# Shaping a nanobody against a helical bacterial protein

The target was a protein from Bacillota bacteria, annotated as resembling a nucleotidyltransferase substrate-binding protein; the sequence used here may be just one domain of it. The binding site lay almost entirely on helices, and mixed hydrophobic side chains with polar and charged ones.

Target sequence: MNNRDFQIISKIFKEIEVVEDLIVGFNLEKFSSDERTKRAVCMTIINIGELTKSLTEDFKDAYNNIPWKSIAGMRDITAHKYQTLKVGDVWVTILNDIPKLKVQLNEILKDVLD

The binder was a nanobody of 116 residues, numbered sequentially along the chain rather than by an antibody scheme.

Starting nanobody: EVQLVESGGGQVETGGSLRLSCQASGSTFSDYGMAWFRQRPGKEREFVATITSLDGLTTYGSSVKGRFTISRDNAKSTVYLQMNSLKPEDTAVYYCYALEWLRRSWGQGTQVTVSS

Predicted starting complex, target first:
Amino acid sequence: MNNRDFQIISKIFKEIEVVEDLIVGFNLEKFSSDERTKRAVCMTIINIGELTKSLTEDFKDAYNNIPWKSIAGMRDITAHKYQTLKVGDVWVTILNDIPKLKVQLNEILKDVLD
Amino acid sequence: EVQLVESGGGQVETGGSLRLSCQASGSTFSDYGMAWFRQRPGKEREFVATITSLDGLTTYGSSVKGRFTISRDNAKSTVYLQMNSLKPEDTAVYYCYALEWLRRSWGQGTQVTVSS
């Protein structure tokens, strides 16, 4: 793994930790009604998608079990269709997809330390 | 690409129970967060329940919490919605839904009608 891809993965991991912190103690109803938190989460998932676009193709091919194209596409959906973005879709993404990505990135980071 | 097919809809009396099923095909079911949404007459689709792929954690909309239960069987690539203590307000088309990174896949829906 080149150093640039390592730095990008580390930044994505930190953005995931930001999402987790933002939703501590939340359920869907609280999330739906909290404009501040919704906007902060949306900005954070935009950042994750942007960082994903900067990874090399060689890196994405080596870890092709991660849906890099879908993660990058999330940025475009969030940024361009915010007015029609459904809060339920964001909620499912942060409950289902974000934790899976965190596990996958943690395994990558552990391998590099060897 | 995941394809979703709902079943188990029908007509039921107030206070009754119904179990919906959603069969997934064409993709790795165990990778998807699965959910149920519904569209009541004249209303937008609303969230009903979701179940995560990693830990099987469940979340419910406030109007169904305590009455509905979502579950999944990864061996059968199926997600279920057990609906108890049904009310006329639960009358809707129920949609199965798979989500991956804000990309949605929907079933065609199954009608549930709760009569007084």

Every structure and outcome here was computed rather than measured, so the effects are plausible but untested predictions.

In the starting model, the nanobody's CDR3 loop lay across the target from P67 to D97, while CDR1 and CDR2 met the region around target N96 and K100. Framework residue F47 rested on target L28. Each variant was built on, and compared with, the best design up to that point, called the parent sequence.

## CDR2 and CDR3 along the helix from D89 to K100

The first variant was S53R/T59D, both in CDR2. The nanobody's S53 had hydrogen bonded to target N96, including through the backbone, while T59 only grazed target L28, W91 and L95. Computed binding went down, and the parent sequence was kept. The model could not place the variant with confidence. A long arginine may have been a poor substitute for a small hydrogen-bonding serine, but the new charge at 59 could also have been responsible.

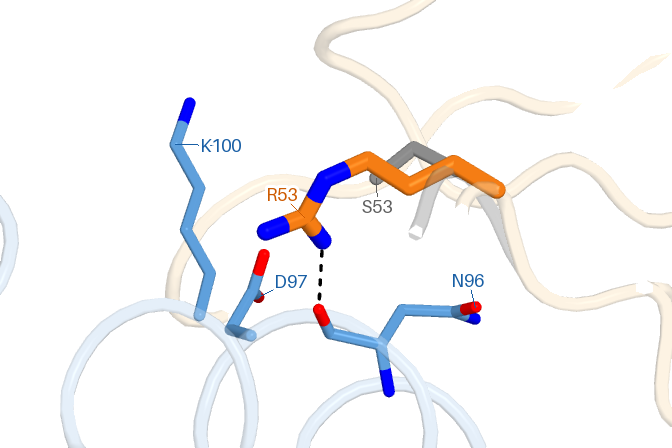
S53R near target N96, D97 and K100, with the old side chain in gray, the new one in orange and target residues in blue. Only one of the repeated predictions is pictured each time, with dashes for its possible hydrogen bonds; the text counts only contacts that most of the models share.

L99A shortened a CDR3 leucine that had lain against target D89, V92 and T93. This variant was expected to be a stronger binder, and it became the parent sequence. The alanine only brushed target V92, N96 and D97, but the nanobody's Y97 now packed against target D89 and V92. Removing bulk probably let the neighboring ring settle onto the helix, so a side chain that touches the target is not necessarily helping.

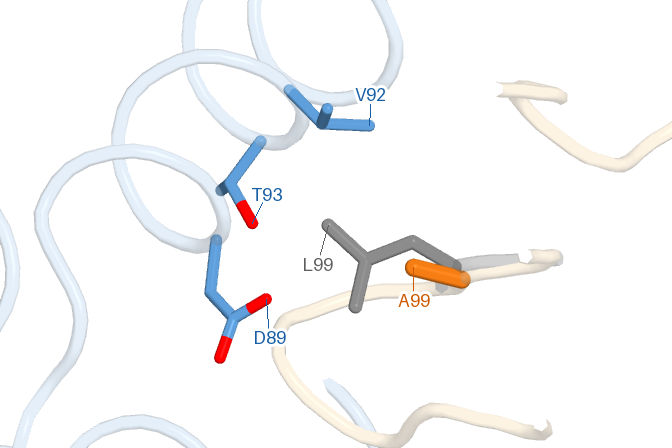
L99A beside target D89, V92 and T93.

## CDR1 and its neighbors, facing V92 and N96

G33N added a side chain to a CDR1 glycine that had made only faint contact with target N96. Computed binding fell sharply, no reliable pose emerged, and the change was dropped. Since it was made alone, the loss belonged to this position. There may have been little room for a side chain, or the loop may have needed a backbone shape that glycine adopts most easily.

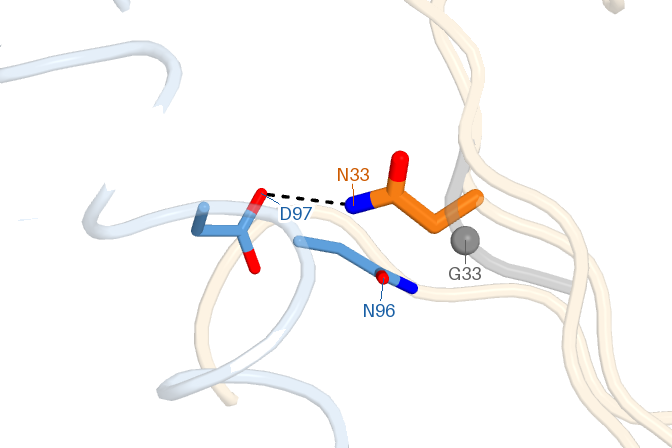
G33N with target N96 and D97.

G33D/T50V/R104Q changed a residue in each CDR. G33 had sat close to target N96, T50 had lightly touched target V92 and L95, and R104 had packed against target D89 and formed a salt bridge with it. The combination was expected to reduce affinity greatly and was discarded. Its placement on the target was uncertain. The result agreed with a need for glycine at 33, though the other changes could have contributed.

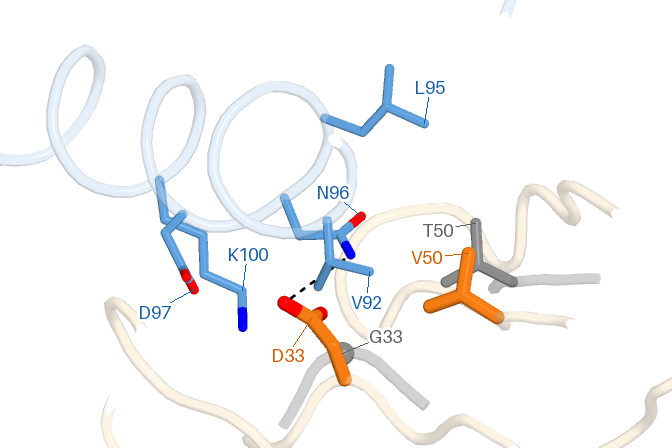
G33D and T50V near target V92, L95, N96, D97 and K100.

## The contacts with D89 and K100

Next came D31Y/Y97H. In CDR1, D31 had made a backbone hydrogen bond to target K100; in CDR3, Y97 had hydrogen bonded to target D89 and packed against D89 and V92. The variant was predicted to be a much weaker binder, so the parent sequence stood. Y31 preserved the backbone bond, but H97 hardly reached D89 and lost V92. Small gains by the nanobody's E100 and R103 at target S70 did not compensate. The shorter ring at 97 was a likely cause, although an acid had also been removed from beside a target lysine.

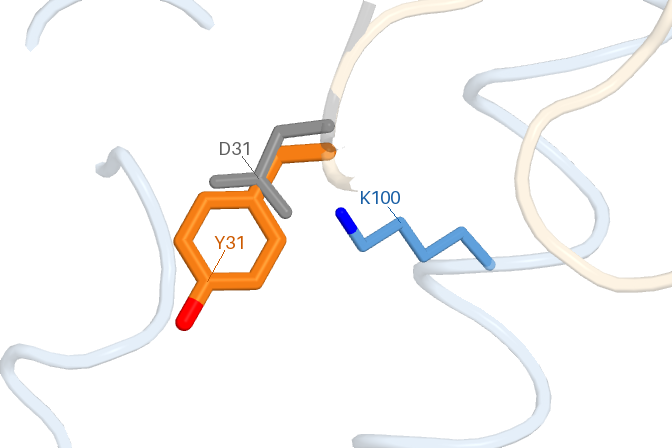
D31Y next to target K100.

Y97W put a larger ring in place of that same tyrosine, the partner of target D89 and V92. It was expected to reduce affinity and was not kept. Tryptophan reproduced both the hydrogen bond and the packing, but the nanobody's W101 lost contact with target T93. The extra bulk may have nudged the rest of CDR3, suggesting that tyrosine was the better size.

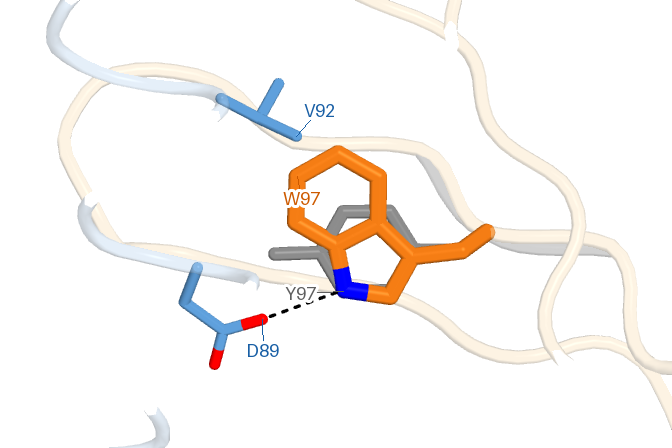
Y97W against target D89 and V92.

## CDR3 on the surface around I71 and M74

E100R/W101F altered adjacent CDR3 residues. E100 had rested on target P67. W101 had spread over target S70, I71, M74, T93, D97, I98 and L101, with a backbone hydrogen bond to D97. Computed binding went up, and both changes entered the parent sequence.

R100 still lay on P67. F101 kept S70, I71, M74 and the interactions with D97, added P67, and gave up the rest. Elsewhere in the nanobody, L102 picked up target T93, D31 formed a salt bridge with target K100, and S62 made a backbone hydrogen bond to target E29. The smaller ring may have let the whole binder seat better, but its effect could not be separated from the charge reversal at 100.

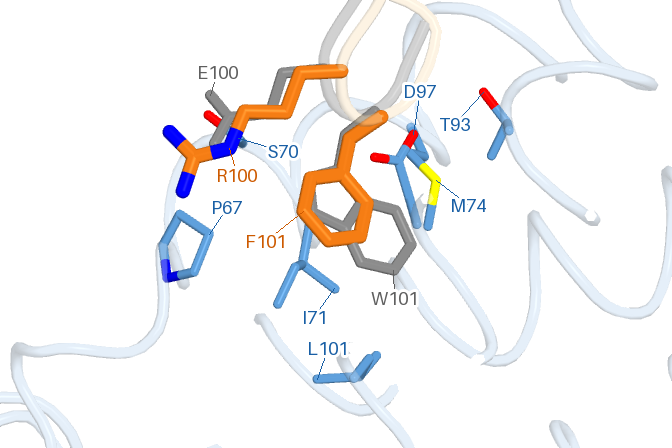
W101F and E100R among target P67, S70, I71, M74, T93, D97 and L101.

G33M/F101L replaced the glycine that skimmed target V92 and N96, along with the phenylalanine that covered target P67, S70, I71, M74 and D97. A much weaker binder was expected from this pair, and it was set aside. The model found no convincing pose. A side chain at 33 had been enough to do that before, so the result said little about leucine at 101.

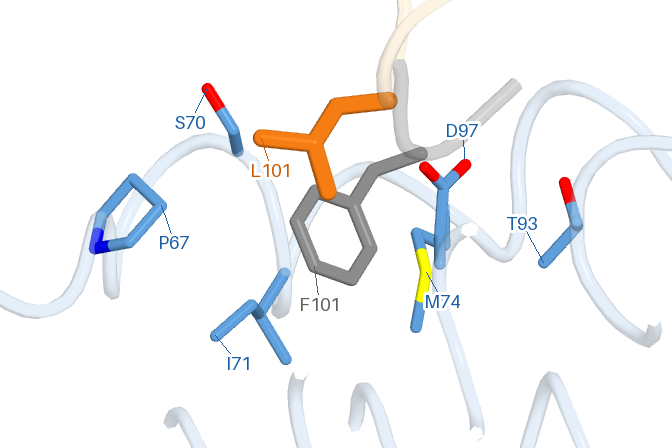
F101L with target P67, S70, I71, M74, T93 and D97.

In T52I/F101D/R104N, the outgoing residues were T52, which packed against target L95 and N96; F101, on the surface around target M74; and R104, the salt-bridge partner of target D89. Computed binding dropped steeply, and nothing was carried forward. The complex could not be modelled with confidence. Aspartate at 101 would put a charge against hydrophobic residues and near the acidic target D97, a plausible penalty, though not one tested alone.

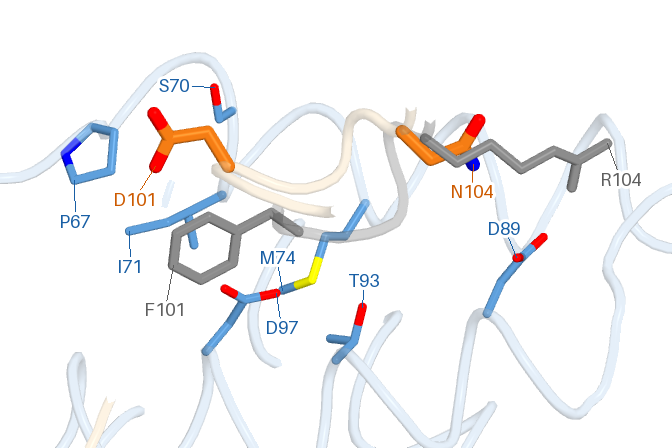
F101D and R104N, overlaid on the parent's pose, with target P67, S70, I71, M74, D89, T93 and D97.

## The CDR1 and CDR2 rim

G56D introduced an acid at a CDR2 glycine that had no consistent contact with the target. Computed binding was essentially unchanged, and the parent sequence stayed. The aspartate found no steady partner either, which probably explained why this glycine could be replaced so harmlessly.

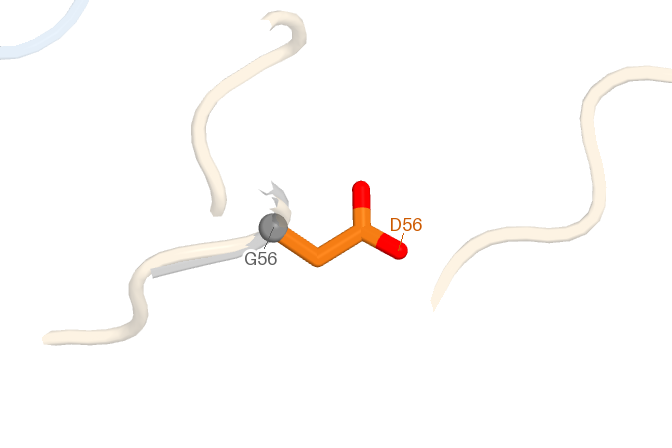
G56D, with no target residue close enough to be drawn.

D31E lengthened the CDR1 acid, which by now had backbone hydrogen bonds to target N96 and K100 and a salt bridge with K100. The change was expected to leave affinity about the same and was not adopted. Glutamate lost the bond to N96 but kept both interactions with K100. The flexible lysine could apparently pair with an acid of either length.

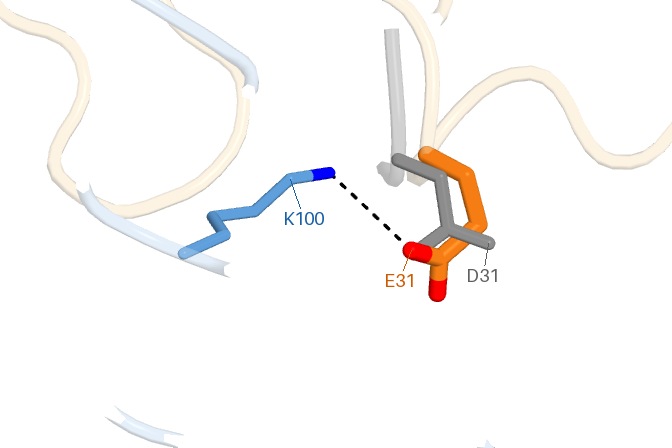
D31E beside target K100.

## CDR3 near M74 and I77

L102F enlarged a leucine that had nestled among target M74, I77, D89, V90 and T93, with a backbone hydrogen bond to T93. The variant was expected to be a weaker binder, and leucine was retained. Phenylalanine reached further, to target I45 and L85, and the nanobody's F101 gained contact with target L101. However, the bond to T93 and the contact with D89 disappeared. The ring may have fitted only by shifting the loop's backbone.

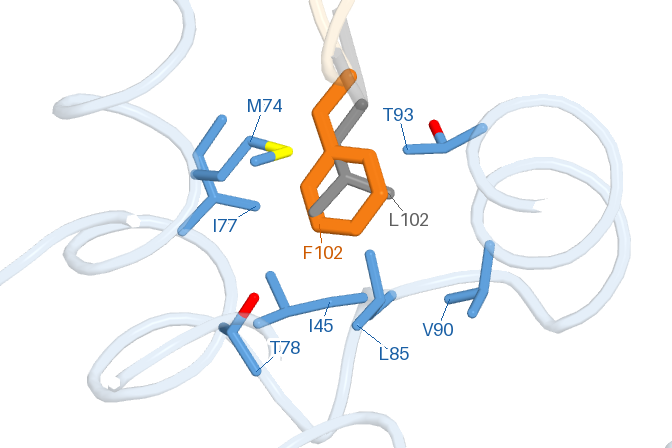
L102F among target I45, M74, I77, T78, L85, V90 and T93.

F101I/R103G exchanged the ring lying on target I71 and M74 and an arginine that only just reached target I77. Together they were expected to cut affinity severely, and both were dropped. No dependable pose was found. A branched isoleucine might not cover the surface as a flat ring does, and glycine might loosen the loop; either could account for the loss.

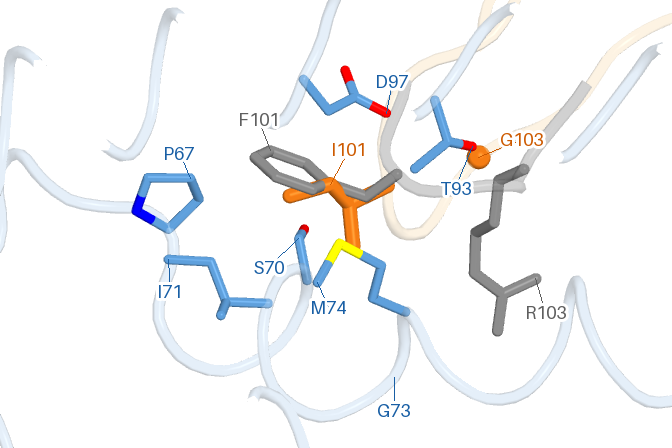
F101I and R103G near target P67, S70, I71, G73, M74, T93 and D97.

## Across the site, from D89 to K100 and P67

D31S/G33Y/R104G changed the nanobody's salt-bridge partners for target K100 and D89, along with the glycine near target V92 and N96. Computed binding went down a long way, leaving the parent sequence in place.

This variant did have a pose, in which Y33 hydrogen bonded to target D89 and packed against V92. But S31 made only glancing contacts, and G104 made no steady ones. The nanobody's L54 gained a backbone bond to target N96, while T52, S62 and Y97 lost their holds on target L95, E29 and V92, respectively. The new tyrosine seemed to compete with Y97, though the missing salt bridges may also have mattered.

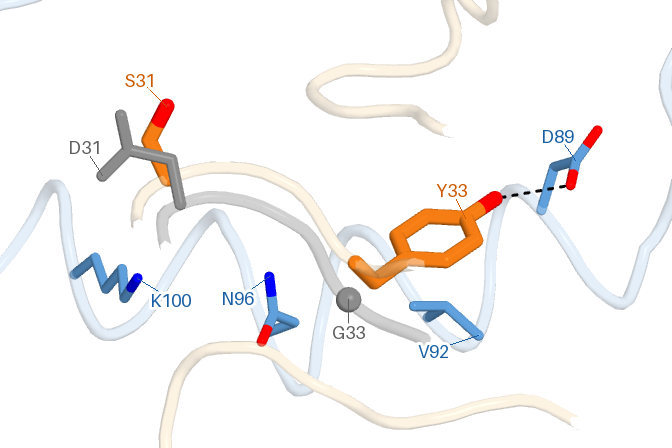
D31S and G33Y with target D89, V92, N96 and K100.

R100A/F101L/R104Y reworked the CDR3 residues that had met target P67, the surface around M74, and D89, respectively. The expected result was a weaker binder, which was not kept. L101 maintained the phenylalanine's contacts, showing that leucine could occupy this spot in the model. However, A100 left P67, Y104 packed against D89 without a salt bridge, and the nanobody's D31 lost its salt bridge to target K100. The cost may have been shared among these losses.

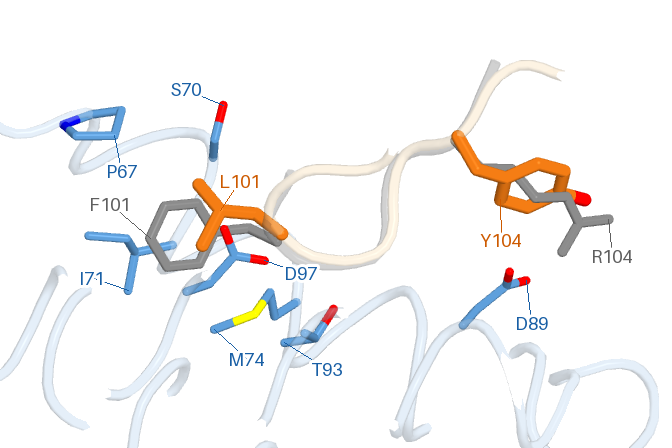
F101L and R104Y near target P67, S70, I71, M74, D89, T93 and D97.

## CDR2 beside L95

T52S removed a methyl group from the threonine resting on target L95 and N96. Computed binding held about level, and the parent sequence was unchanged. S52 only grazed N96, and the nanobody's S53 lost its hydrogen bonds to that residue. Meanwhile, framework F37 gained target V92, and F47 gained target W91 and V92. The new framework packing may have offset what CDR2 gave up.

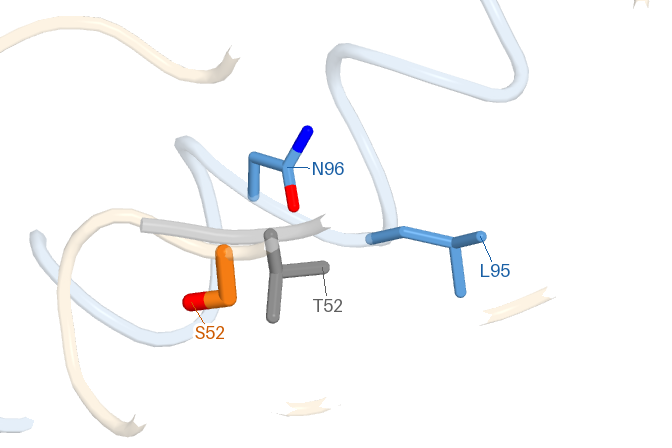
T52S next to target L95 and N96.

Y32A/T50P replaced residues with only slight contacts, Y32 to target N96 and T50 to target V92 and L95. No real difference in affinity was expected, and the pair was not adopted. A32 still brushed N96, and P50 brushed L95. The nanobody's F47 gained target V92, while R100 lost target P67. Neither original side chain appeared to carry much of the interface.

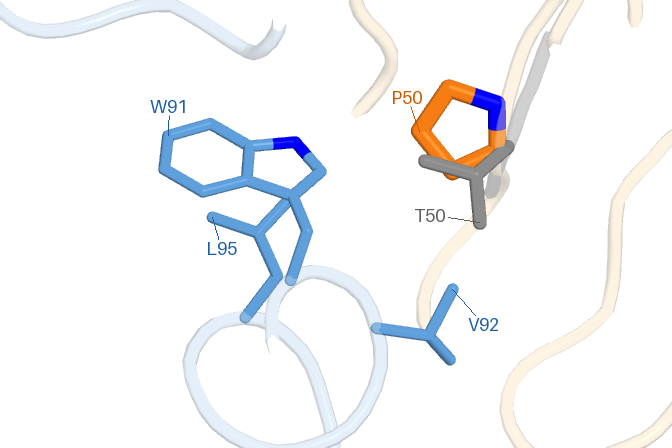
T50P near target W91, V92 and L95.

## CDR3 between I77 and D89

T28S/R103I/R104S combined a CDR1 change with two in CDR3. T28 had no steady target contact, R103 had skimmed target I77, and R104 had formed the salt bridge with target D89. This set was expected to enhance affinity, and it became the parent sequence.

S28 stayed clear of the target, I103 packed against I77, and S104 hydrogen bonded to D89. The nanobody's A99 also settled onto target V92, while L102 lost target D89. Isoleucine plausibly suited the hydrophobic I77 better than arginine had, and serine offered the aspartate a compact polar partner. No change was isolated, but the salt bridge was evidently dispensable in this combination.

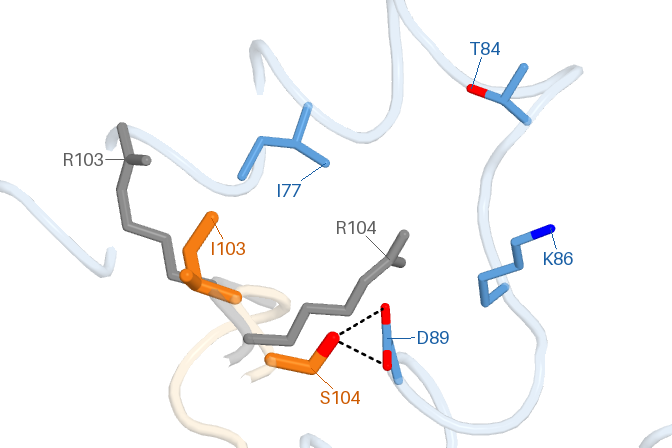
R104S and R103I with target I77, T84, K86 and D89.

## The complete interface

That variant was the best overall. It differed from the start by T28S/L99A/E100R/W101F/R103I/R104S, had a confidently modelled interface, and was expected to be a much stronger binder.

Final nanobody: EVQLVESGGGQVETGGSLRLSCQASGSSFSDYGMAWFRQRPGKEREFVATITSLDGLTTYGSSVKGRFTISRDNAKSTVYLQMNSLKPEDTAVYYCYAARFLISSWGQGTQVTVSS

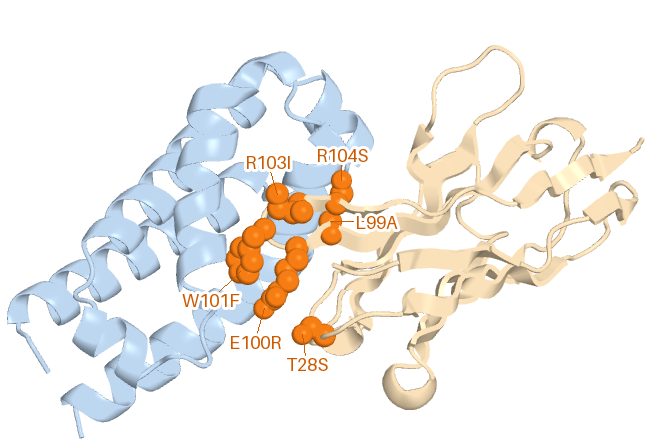
The final complex, with the target in pale blue, the nanobody in pale orange and side chains that differ from the start as orange spheres.

The predictions favored a CDR3 with hydrophobic side chains of carefully matched size: phenylalanine at 101 over target I71 and M74, leucine at 102 against target M74, I77 and V90, and isoleucine at 103 on target I77. Backbone hydrogen bonds to target D97 and T93 accompanied this packing, and R100 rested on target P67. A small residue at 99 seemed to leave room for Y97 to meet target V92 and D89, with S104 as another hydrogen-bond partner for D89. The choices at 100, 101, 103 and 104 were supported only in combinations.

Outside CDR3, the predictions favored an acid at 31 facing target K100, small polar residues at 52 and 53 near target N96, and glycine at 33. They argued against larger rings at 97 and 102 and, less directly, against histidine at 97 or an acid at 101. The most consistent warning concerned position 33, where every variant with a side chain was predicted to bind far more weakly.